Substitutions in an antibody Fv modelled against a DUF1876 domain-containing protein

An aspartate in the middle of an acidic helix was the landmark of the site on this target, a DUF1876 domain-containing protein from Streptomycetaceae. The site also took in a short loop and neighbouring strands. All structures and outcomes here were computed, not measured in an assay.

Target sequence: MTHTSEWNADVFLVEDDDVTEAKVTLHTLNTALTGHGVAHRNPLDPQVPRIGDELATGRAFADLARQLIGTAQEDIDDNEELRRSAPPR

Starting design: VH: QVQLVQSGAEVKKPGASVKVSCKASGYTFLRLDIHWVRQAPGQRLEWMGWIRIVSRRTKYSQKFQGRVTITRDTSASTAYMELSSLRSEDTAVYYCAGHPYLHSGNFRLEYWGQGTLVTVSS VL: DIQMTQSPSTLSASVGDRVTITCRASQSIGKVLAWYQQKPGKAPKLLIYDASKLQSGVPSRFSGSGSGTEFTLTISSLQPDDFATYYCQQWLDNTLTFGQGTKVEIK

Co-folded model of the target and the binder:
């Protein structure tokens, strides 16, 4: 039997002077998590907004990935501790 | 039926601490997450933090970080919330609330204690 | 953090009326929203979770809808037992906040 689920992510960008901030919100079936990323432009570089957008967004997704992996590891550890400490009902 | 039974009302002076207990029955205590939520008179519900019983892992609301400590005693099937450096603004009804941690949508508060009135006055 | 704003603050209705309460989030929270009923002197009671799912033992006249930033709780035919204050609650990033409440008064 194959089970499928769909997760959606929203990316919100703010460009202000030489700083781009990105926020990614990942929506799962029953929860939502946010990742954040920031990019700073060297003032001596040309102003190319796409580069800041790409860097900030990439950093925001990396932050989210760390959170997801961390949550998965915690859940694994908690399930192992439960199995050692309490039998299934 | 899952039941959460809290300790009785308390009267404290400013600067003191209070420790409220929440005893669980009707479900395996180790399989619960326990949250603490308070409600000052006429005010909205305010989340203070939670504990995963099996692992002791906690998270606290930023507002209460540094003043709140949530613990548990598995042999007594009891969770505790201690709030330090009390002020008159901390006068409220304090609730424990819980849910099984293995369910998706973990932070829906299915089970509620009866509440504990903490009054802070000089 | 995420602010949850309910409207109206107070609502008067008669038995049998259809009642709708709105909750708005300061940013998108997907469907991570629950509704609670609280009567004076009592603990809150969970009604709806995941925006639209009815909690076991809750009468079917209660329903929820919405996603993102705007959510509604509907009571299809108000009963005398439904006089209470209703709260929404979100849990984005495993951090909970509640709305300020909507008091439903039976006229």
């Amino acid at each position: 039997m194959t089970h499928t689920s769909e997760w959606n992510a929203d990316v919100f960008l703010v460009e202000d002077d030489d700083v781009t901030e990105a926020k990614v919100t990942l929506h799962t079936l029953n929860t939502a998590l946010t990742g954040h990323g920031v990019a700073h432009r060297n003032p001596l570089d040309p102003q190319v907004p796409r580069i800041g957008d790409e860097l900030a967004t990439g950093r925001a997704f990396a932050d989210l990935a760390r959170q997801l992996i961390g949550t998965a590891q915690e859940d694994i550890d908690d399930n192992e501790e439960l199995r050692r400490s309490a039998p299934p009902r | 039926q899952v039941q959460l039974v809290q300790s009785g009302a308390e009267v404290k002076k400013p600067g003191a601490s209070v420790k409220v207990s929440c005893k669980a029955s009707g479900y395996t205590f180790l399989r619960l997450d326990i949250h603490w939520v308070r409600q000052a008179p006429g005010q909205r519900l305010e989340w203070m933090g939670w504990i995963r019983i099996v692992s002791r892992r906690t998270k606290y609301s930023q507002k209460f970080q540094g003043r709140v400590t949530i613990t548990r005693d598995t042999s007594a099937s009891t969770a505790y919330m201690e709030l330090s450096s009390l002020r008159s603004e901390d006068t409220a009804v304090y609730y424990c609330a819980g849910h099984p941690y293995l369910h998706s949508g973990n932070f829906r508060l299915e089970y509620w204690g009866q509440g504990t009135l903490v009054t802070v006055s000089s | 953090d995420i602010q949850m704003t309910q409207s109206p603050s107070t609502l008067s209705a008669s038995v049998g009326d259809r009642v709708t309460i709105t909750c708005r989030a300061s940013q998108s929270i997907g469907k991570v929203l629950a509704w609670y009923q609280q009567k004076p002197g009592k603990a809150p009671k969970l009604l709806i979770y995941d925006a639209s799912k009815l909690q076991s033992g809750v009468p079917s006249r209660f329903s929820g809808s919405g996603s993102g930033t705007e959510f509604t709780l509907t009571i299809s035919s108000l009963q005398p037992d439904d006089f209470a204050t209703y709260y929404c609650q979100q849990w984005l990033d495993n951090t909970l906040t509640f709305g300020q409440g909507t008091k439903v008064e039976i006229k």

Binder residues are marked VH or VL, and unmarked residues belong to the target. Numbering runs sequentially along each chain, following no antibody scheme. At the start, VH CDR2 faced the landmark, Asp78, while VL CDR3 lay along the strand from Ala32 to Thr34. Each variant was built on and compared with the template, the best design up to that point.

VH Y101I + S104G changed CDR3, where VH Tyr101 had rested on Asp78 and hydrogen-bonded to its backbone and to Asn79, and VH Ser104 had touched Asn30. In predicted binding, the variant was improved, and it became the template. VH Ile101 made no lasting contact and VH Gly104 only grazed the target, but VH His103 gained hydrogen bonds to Asp75 and Asn79. The smaller side chains may have let the loop settle differently.

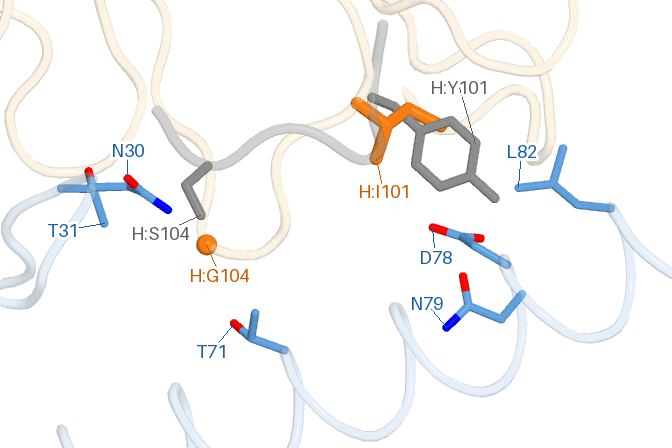
VH Y101I + S104G near Asn30, Asp78 and Asn79, with old side chains gray, new ones orange and target residues blue. Dashes in these pictures mark polar contacts in a single prediction; the text counts only contacts that most of the models share.

VH S55W + VL L92I replaced a CDR2 serine that skimmed Asp78 and a CDR3 leucine lying against Ala32 and Thr34. The modelled interaction suffered greatly. No reliable binding position emerged. A bulky indole may have suited the acidic helix poorly, or the branched isoleucine may have fitted the strand badly.

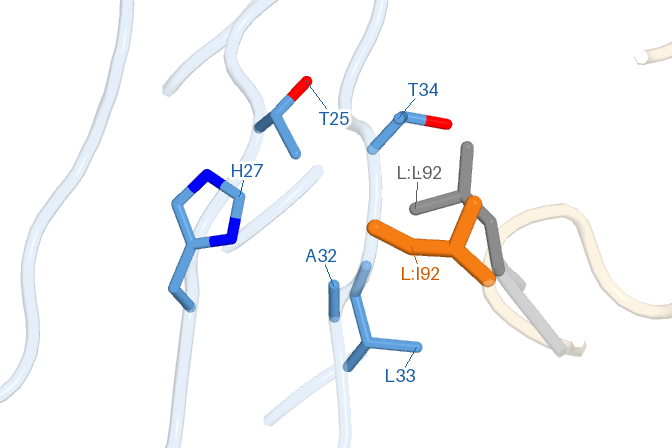
VL L92I near Ala32, Leu33 and Thr34, overlaid on the template's pose.

VH R57L + VL Q27G removed a CDR2 arginine salt-bridged to Glu74 and Asp78, and a CDR1 glutamine hydrogen-bonded to Lys23. The pair was predicted to be highly detrimental to binding. The Fv could not be placed with confidence, plausibly because neither replacement could supply those polar interactions.

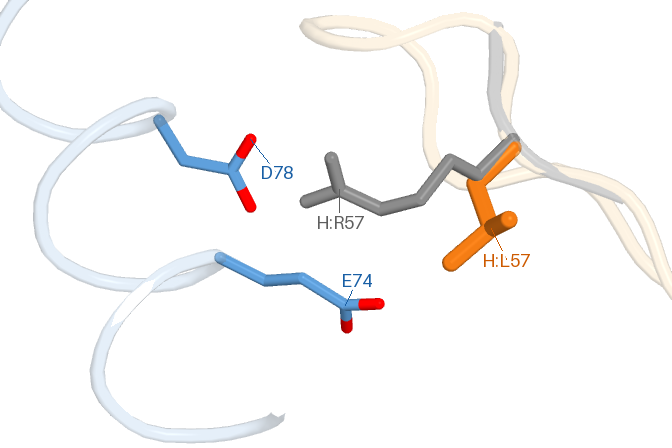
VH R57L beside Glu74 and Asp78, overlaid on the template's pose.

VL I29L + D93Y altered a CDR1 isoleucine that brushed His27 and Ala32, and a CDR3 aspartate that touched Leu33 and hydrogen-bonded to Thr34 and the Ala32 backbone. The variant was dropped, with weaker predicted binding. Its placement was uncertain. Tyrosine probably could not reproduce the compact aspartate's bonding along the strand.

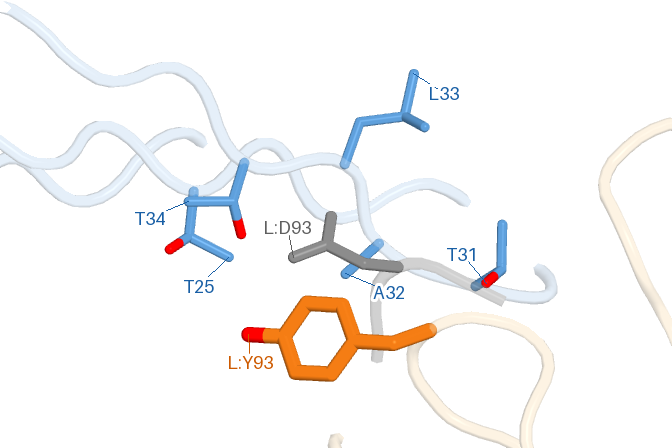
VL D93Y beside Ala32, Leu33 and Thr34.

VH R57Y + G104Y put tyrosines in place of the arginine paired with Glu74 and Asp78 and the glycine close to Thr31, Thr71 and Asp75. The prediction flagged a large affinity loss. No dependable complex formed, which could reflect lost charge, crowding at CDR3, or both.

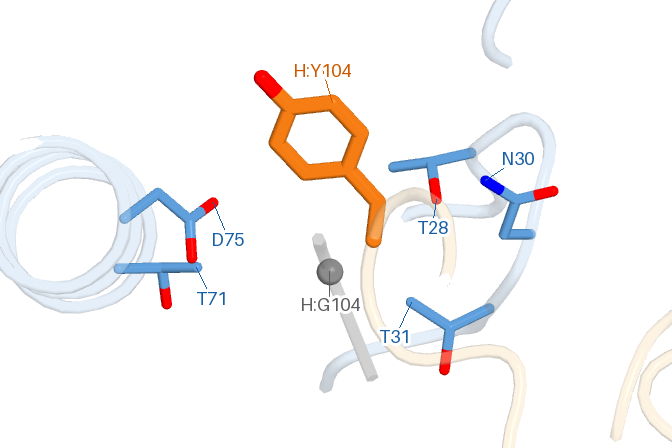
VH G104Y near Thr31, Thr71 and Asp75, overlaid on the template's pose.

VL G30F + W91F exchanged a CDR1 glycine just touching His27 and a CDR3 tryptophan hydrogen-bonded to the Asn30 backbone. The variant was expected to lose much of its affinity. Its binding mode was unresolved. There may have been no room for a ring where the glycine approached the strand.

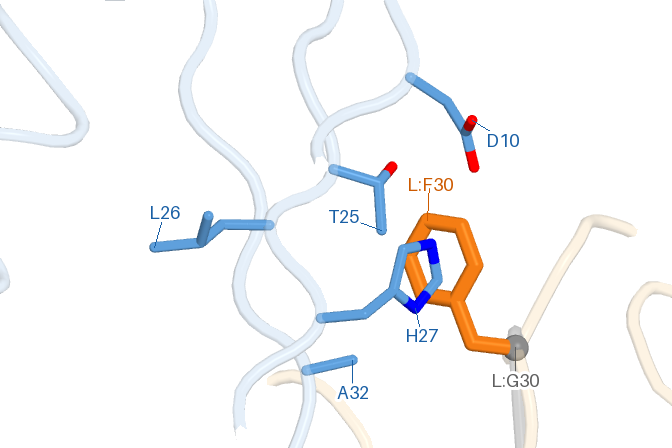
VL G30F near Asp10, Thr25 and His27, overlaid on the template's pose.

VH L30K + VL G30L changed both CDR1 loops, at a leucine loosely touching Leu82 and Ser85 and at the same glycine by His27. Computed binding was severely impaired. No convincing arrangement was found. Crowding at VL Gly30 would explain both this and the phenylalanine result, although neither substitution was tested alone.

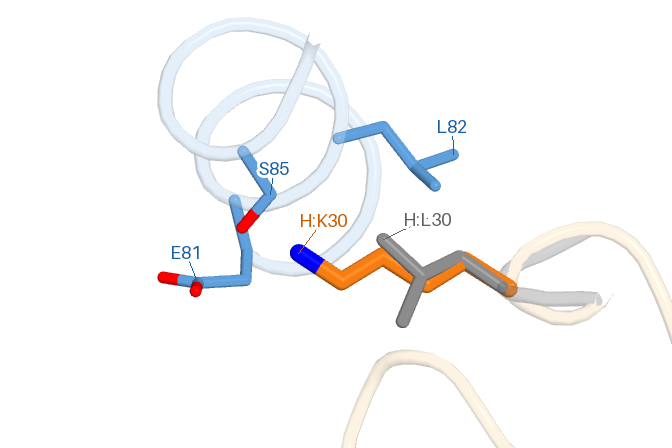
VH L30K near Glu81, Leu82 and Ser85, overlaid on the template's pose.

VH S55R + VL L96I replaced the serine skimming Asp78 and a CDR3 leucine with no consistent target contact. The predicted interaction benefited, and both substitutions were carried forward. VH Arg55 formed salt bridges with Glu74 and Asp78, hydrogen-bonded to the Glu74 backbone and lay against Asp77 and Glu81, while VH His103 lost its contacts. Added positive charge against the acidic helix was the likeliest reason for the gain.

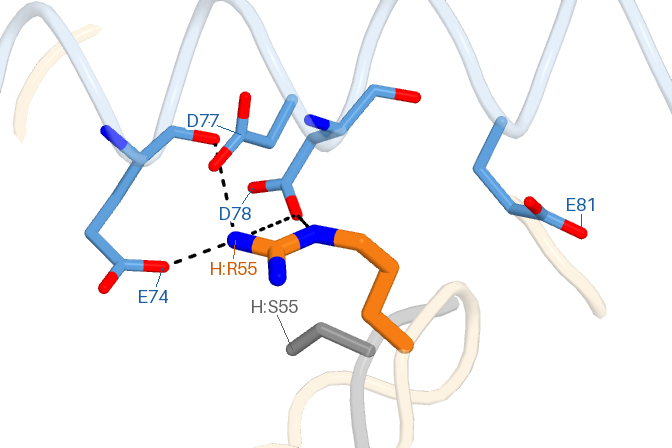
VH S55R among Glu74, Asp77, Asp78 and Glu81.

VH R52Y + N106L removed a CDR2 arginine bridging Asp75 and Asp78 and a CDR3 asparagine resting on Asn30. The pair was predicted to be very harmful to binding. The Fv had no well-defined position, probably in part because a neutral ring could not replace the salt bridges.

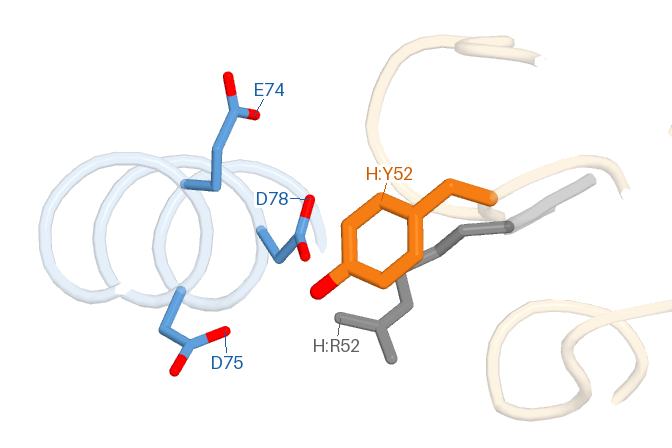
VH R52Y near Glu74, Asp75 and Asp78, overlaid on the template's pose.

VH G105H + VL K31Q changed a CDR3 glycine grazing Asn30 and Thr31 and a CDR1 lysine without a stable partner. The prediction was essentially no gain and no loss, so the template stayed. VH His105 leaned on Thr31 and bonded to it through its own backbone, and VH Asn106 bonded to the Asn30 backbone. VH Arg55 lost its hydrogen bond to Glu74, perhaps offsetting these additions.

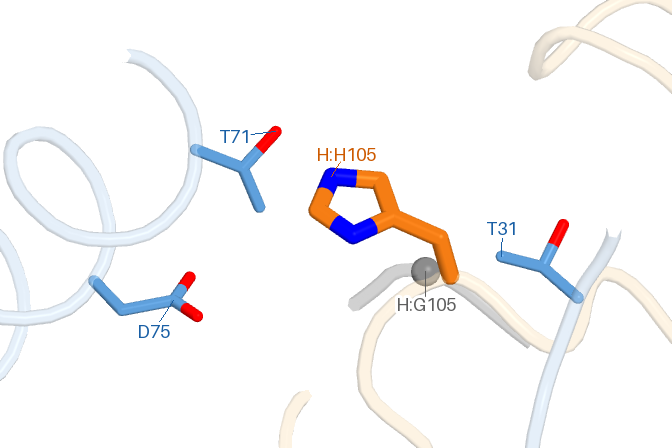
VH G105H near Thr31, Thr71 and Asp75.

VH R55P + G104L replaced the arginine spanning Glu74 to Glu81 and the glycine beside Thr31. A large affinity loss was flagged in the model. The Fv sat differently, with VH Pro55 holding no contact and VH Leu104 against His36. Proline removed a charge and may have distorted CDR2, while leucine may have crowded CDR3.

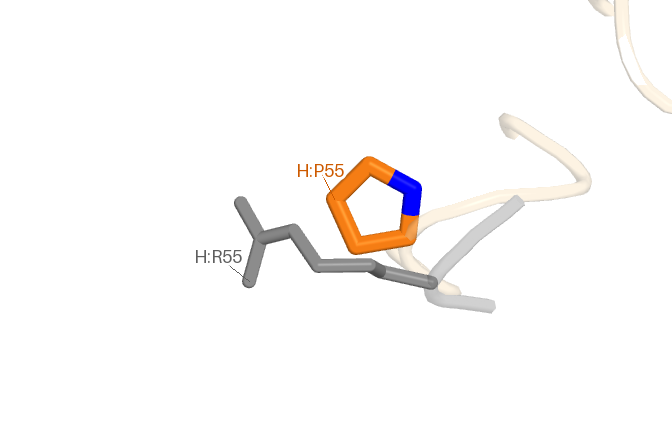
VH R55P with the template laid onto the variant's pose and no target residue near enough to draw.

VL D50N + W91Q altered a CDR2 aspartate at the edge of Leu29 and Asn30, and the tryptophan bonded to the Asn30 backbone. The variant was predicted to bind better and was kept as the template. VL Asn50 hydrogen-bonded to the Leu29 backbone, VL Gln91 to Thr31, and VH Asn106 to the Asn30 backbone. Neutral amides, which both donate and accept hydrogen bonds, seemed to suit this loop, though their separate contributions were unknown.

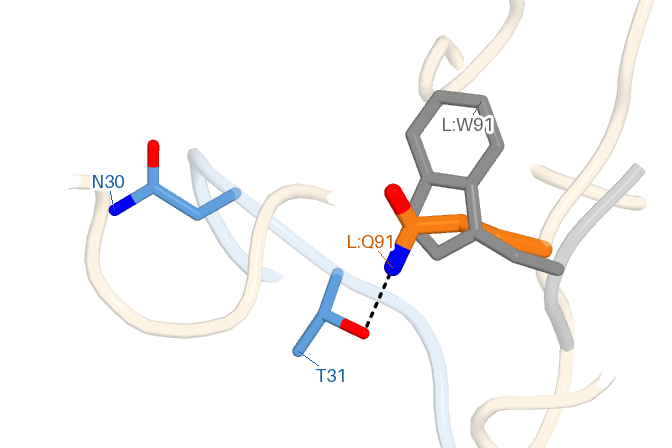
VL W91Q beside Asn30 and Thr31.

VH R55K + R57Y exchanged the arginines then salt-bridged to Asp78 and Glu74, respectively. Affinity was expected to fall sharply. The model could not settle on a complex. Lysine kept one charge but lacked arginine's broad bonding group, and tyrosine was neutral, so either may have loosened the hold on the helix.

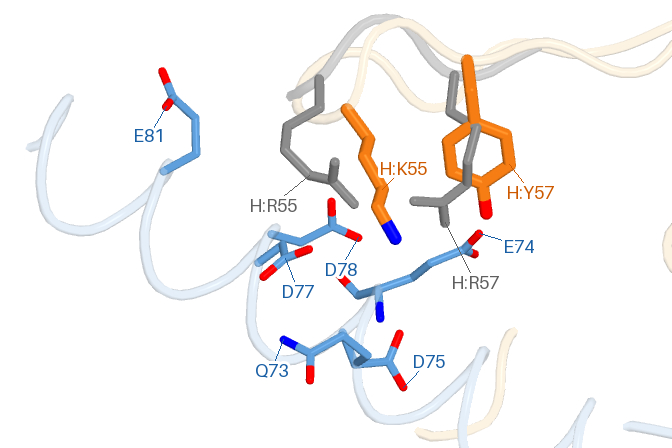
VH R55K + R57Y near Glu74, Asp78 and Glu81, overlaid on the template's pose.

VH R52T + R108I removed the arginine paired with Asp75 and Asp78 and a CDR3 arginine that just reached Asn30. Modelled binding was greatly impaired. No trustworthy placement resulted. As with tyrosine in place of VH Arg52, the missing salt bridges were a likely cause.

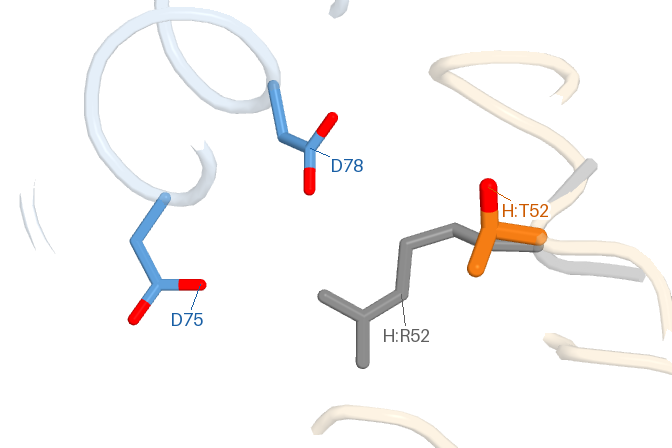
VH R52T beside Asp75 and Asp78, overlaid on the template's pose.

VH V54I + G104L enlarged a CDR2 valine nestled against Asp78, Glu81 and Leu82, and the glycine then brushing Asn30. The computed interaction suffered badly. VH Ile54 kept the valine's partners, and VH Leu104 reached Trp7, Thr31, Leu68 and Thr71. VH His103 regained Asp75, while VL Asn50 lost its bond to Leu29. The contacts alone did not explain so large a loss, though the leucine may have strained the fit.

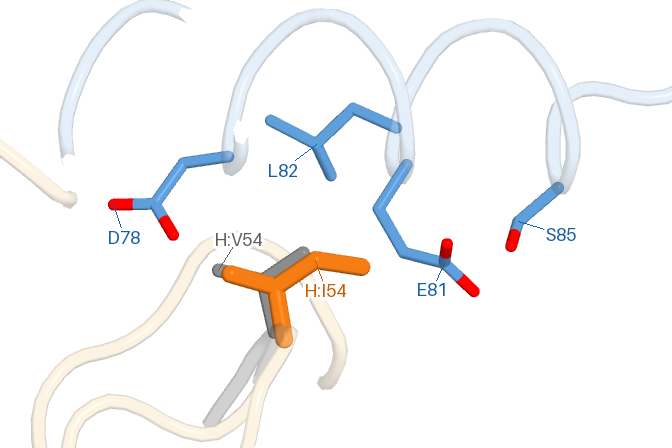
VH V54I near Asp78, Glu81 and Leu82.

VH V54I + R55S combined the same valine substitution with a return to serine at the arginine contacting Glu74, Asp77, Asp78 and Glu81. This was predicted to be detrimental to binding. VH Ile54 again kept its contacts, but VH Ser55 only skimmed Asp78, pointing to the lost arginine. Since this loss was milder, leucine was also the stronger suspect in the preceding variant.

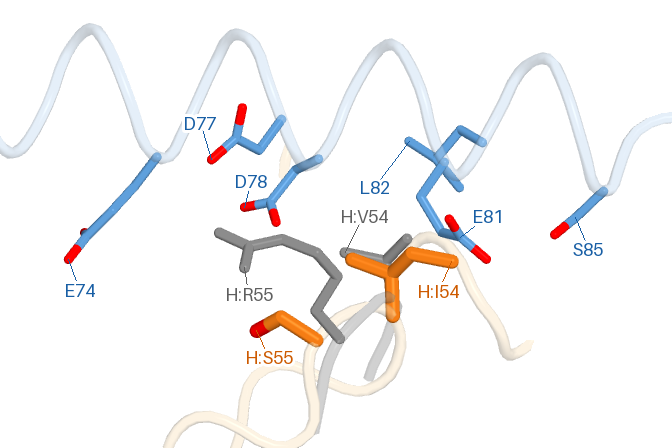
VH V54I + R55S near Glu74, Asp78, Glu81 and Leu82.

VH L30D + V54R put charges in place of the leucine near Leu82 and Ser85 and the valine against Asp78, Glu81 and Leu82. The variant was dropped, with far weaker predicted binding. It could not be positioned reliably. The acidic helix may have repelled the aspartate, and arginine may have been too long for the valine's niche.

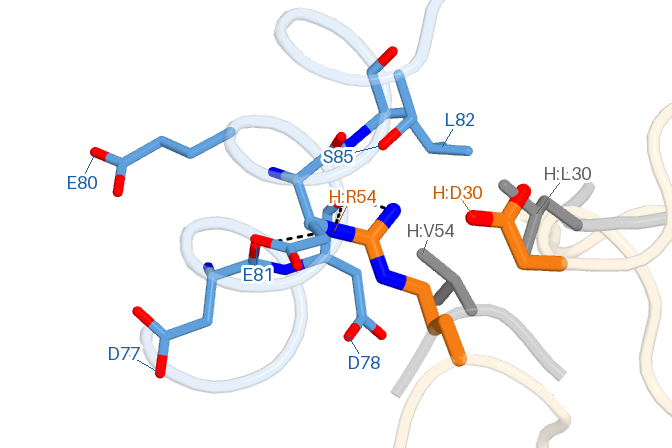
VH L30D + V54R near Asp78, Glu81, Leu82 and Ser85.

The best design overall carried VH S55R + Y101I + S104G and VL D50N + W91Q + L96I. It was predicted to bind far better than the starting design, with moderate confidence in the modelled interface.

Final design: VH: QVQLVQSGAEVKKPGASVKVSCKASGYTFLRLDIHWVRQAPGQRLEWMGWIRIVRRRTKYSQKFQGRVTITRDTSASTAYMELSSLRSEDTAVYYCAGHPILHGGNFRLEYWGQGTLVTVSS VL: DIQMTQSPSTLSASVGDRVTITCRASQSIGKVLAWYQQKPGKAPKLLIYNASKLQSGVPSRFSGSGSGTEFTLTISSLQPDDFATYYCQQQLDNTITFGQGTKVEIK

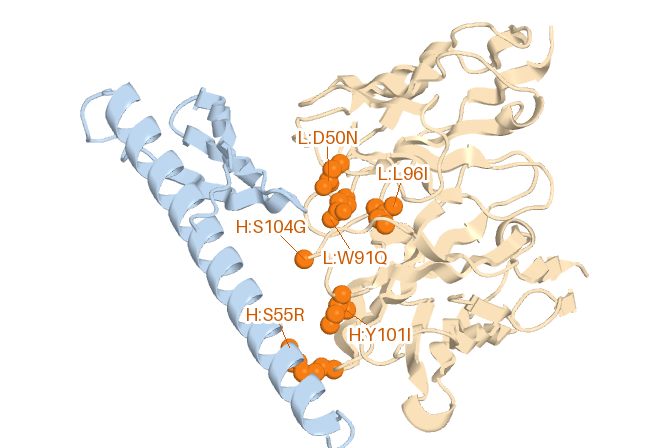
The final complex, with the target pale blue, the binder pale orange and side chains that differ from the start as orange spheres.

Against the acidic helix, the predictions favored arginines at VH positions 52, 55 and 57 to pair with Glu74, Asp75 and Asp78, and a compact hydrophobic residue at VH 54 beside Leu82. At the loop from Leu29 to Thr31, they favored the neutral amides of VL Asn50, VL Gln91 and VH Asn106. Along the strands, they favored keeping VL Leu92 for packing, VL Asp93 for hydrogen bonds to Ala32 and Thr34, and VL Gln27 by Lys23. Because substitutions came in pairs, these individual preferences remained inferences. The changes to avoid, by these predictions, were removing the VH CDR2 arginines, putting bulky side chains in place of VH Gly104 or VL Gly30, and adding charge at the hydrophobic positions facing Leu82.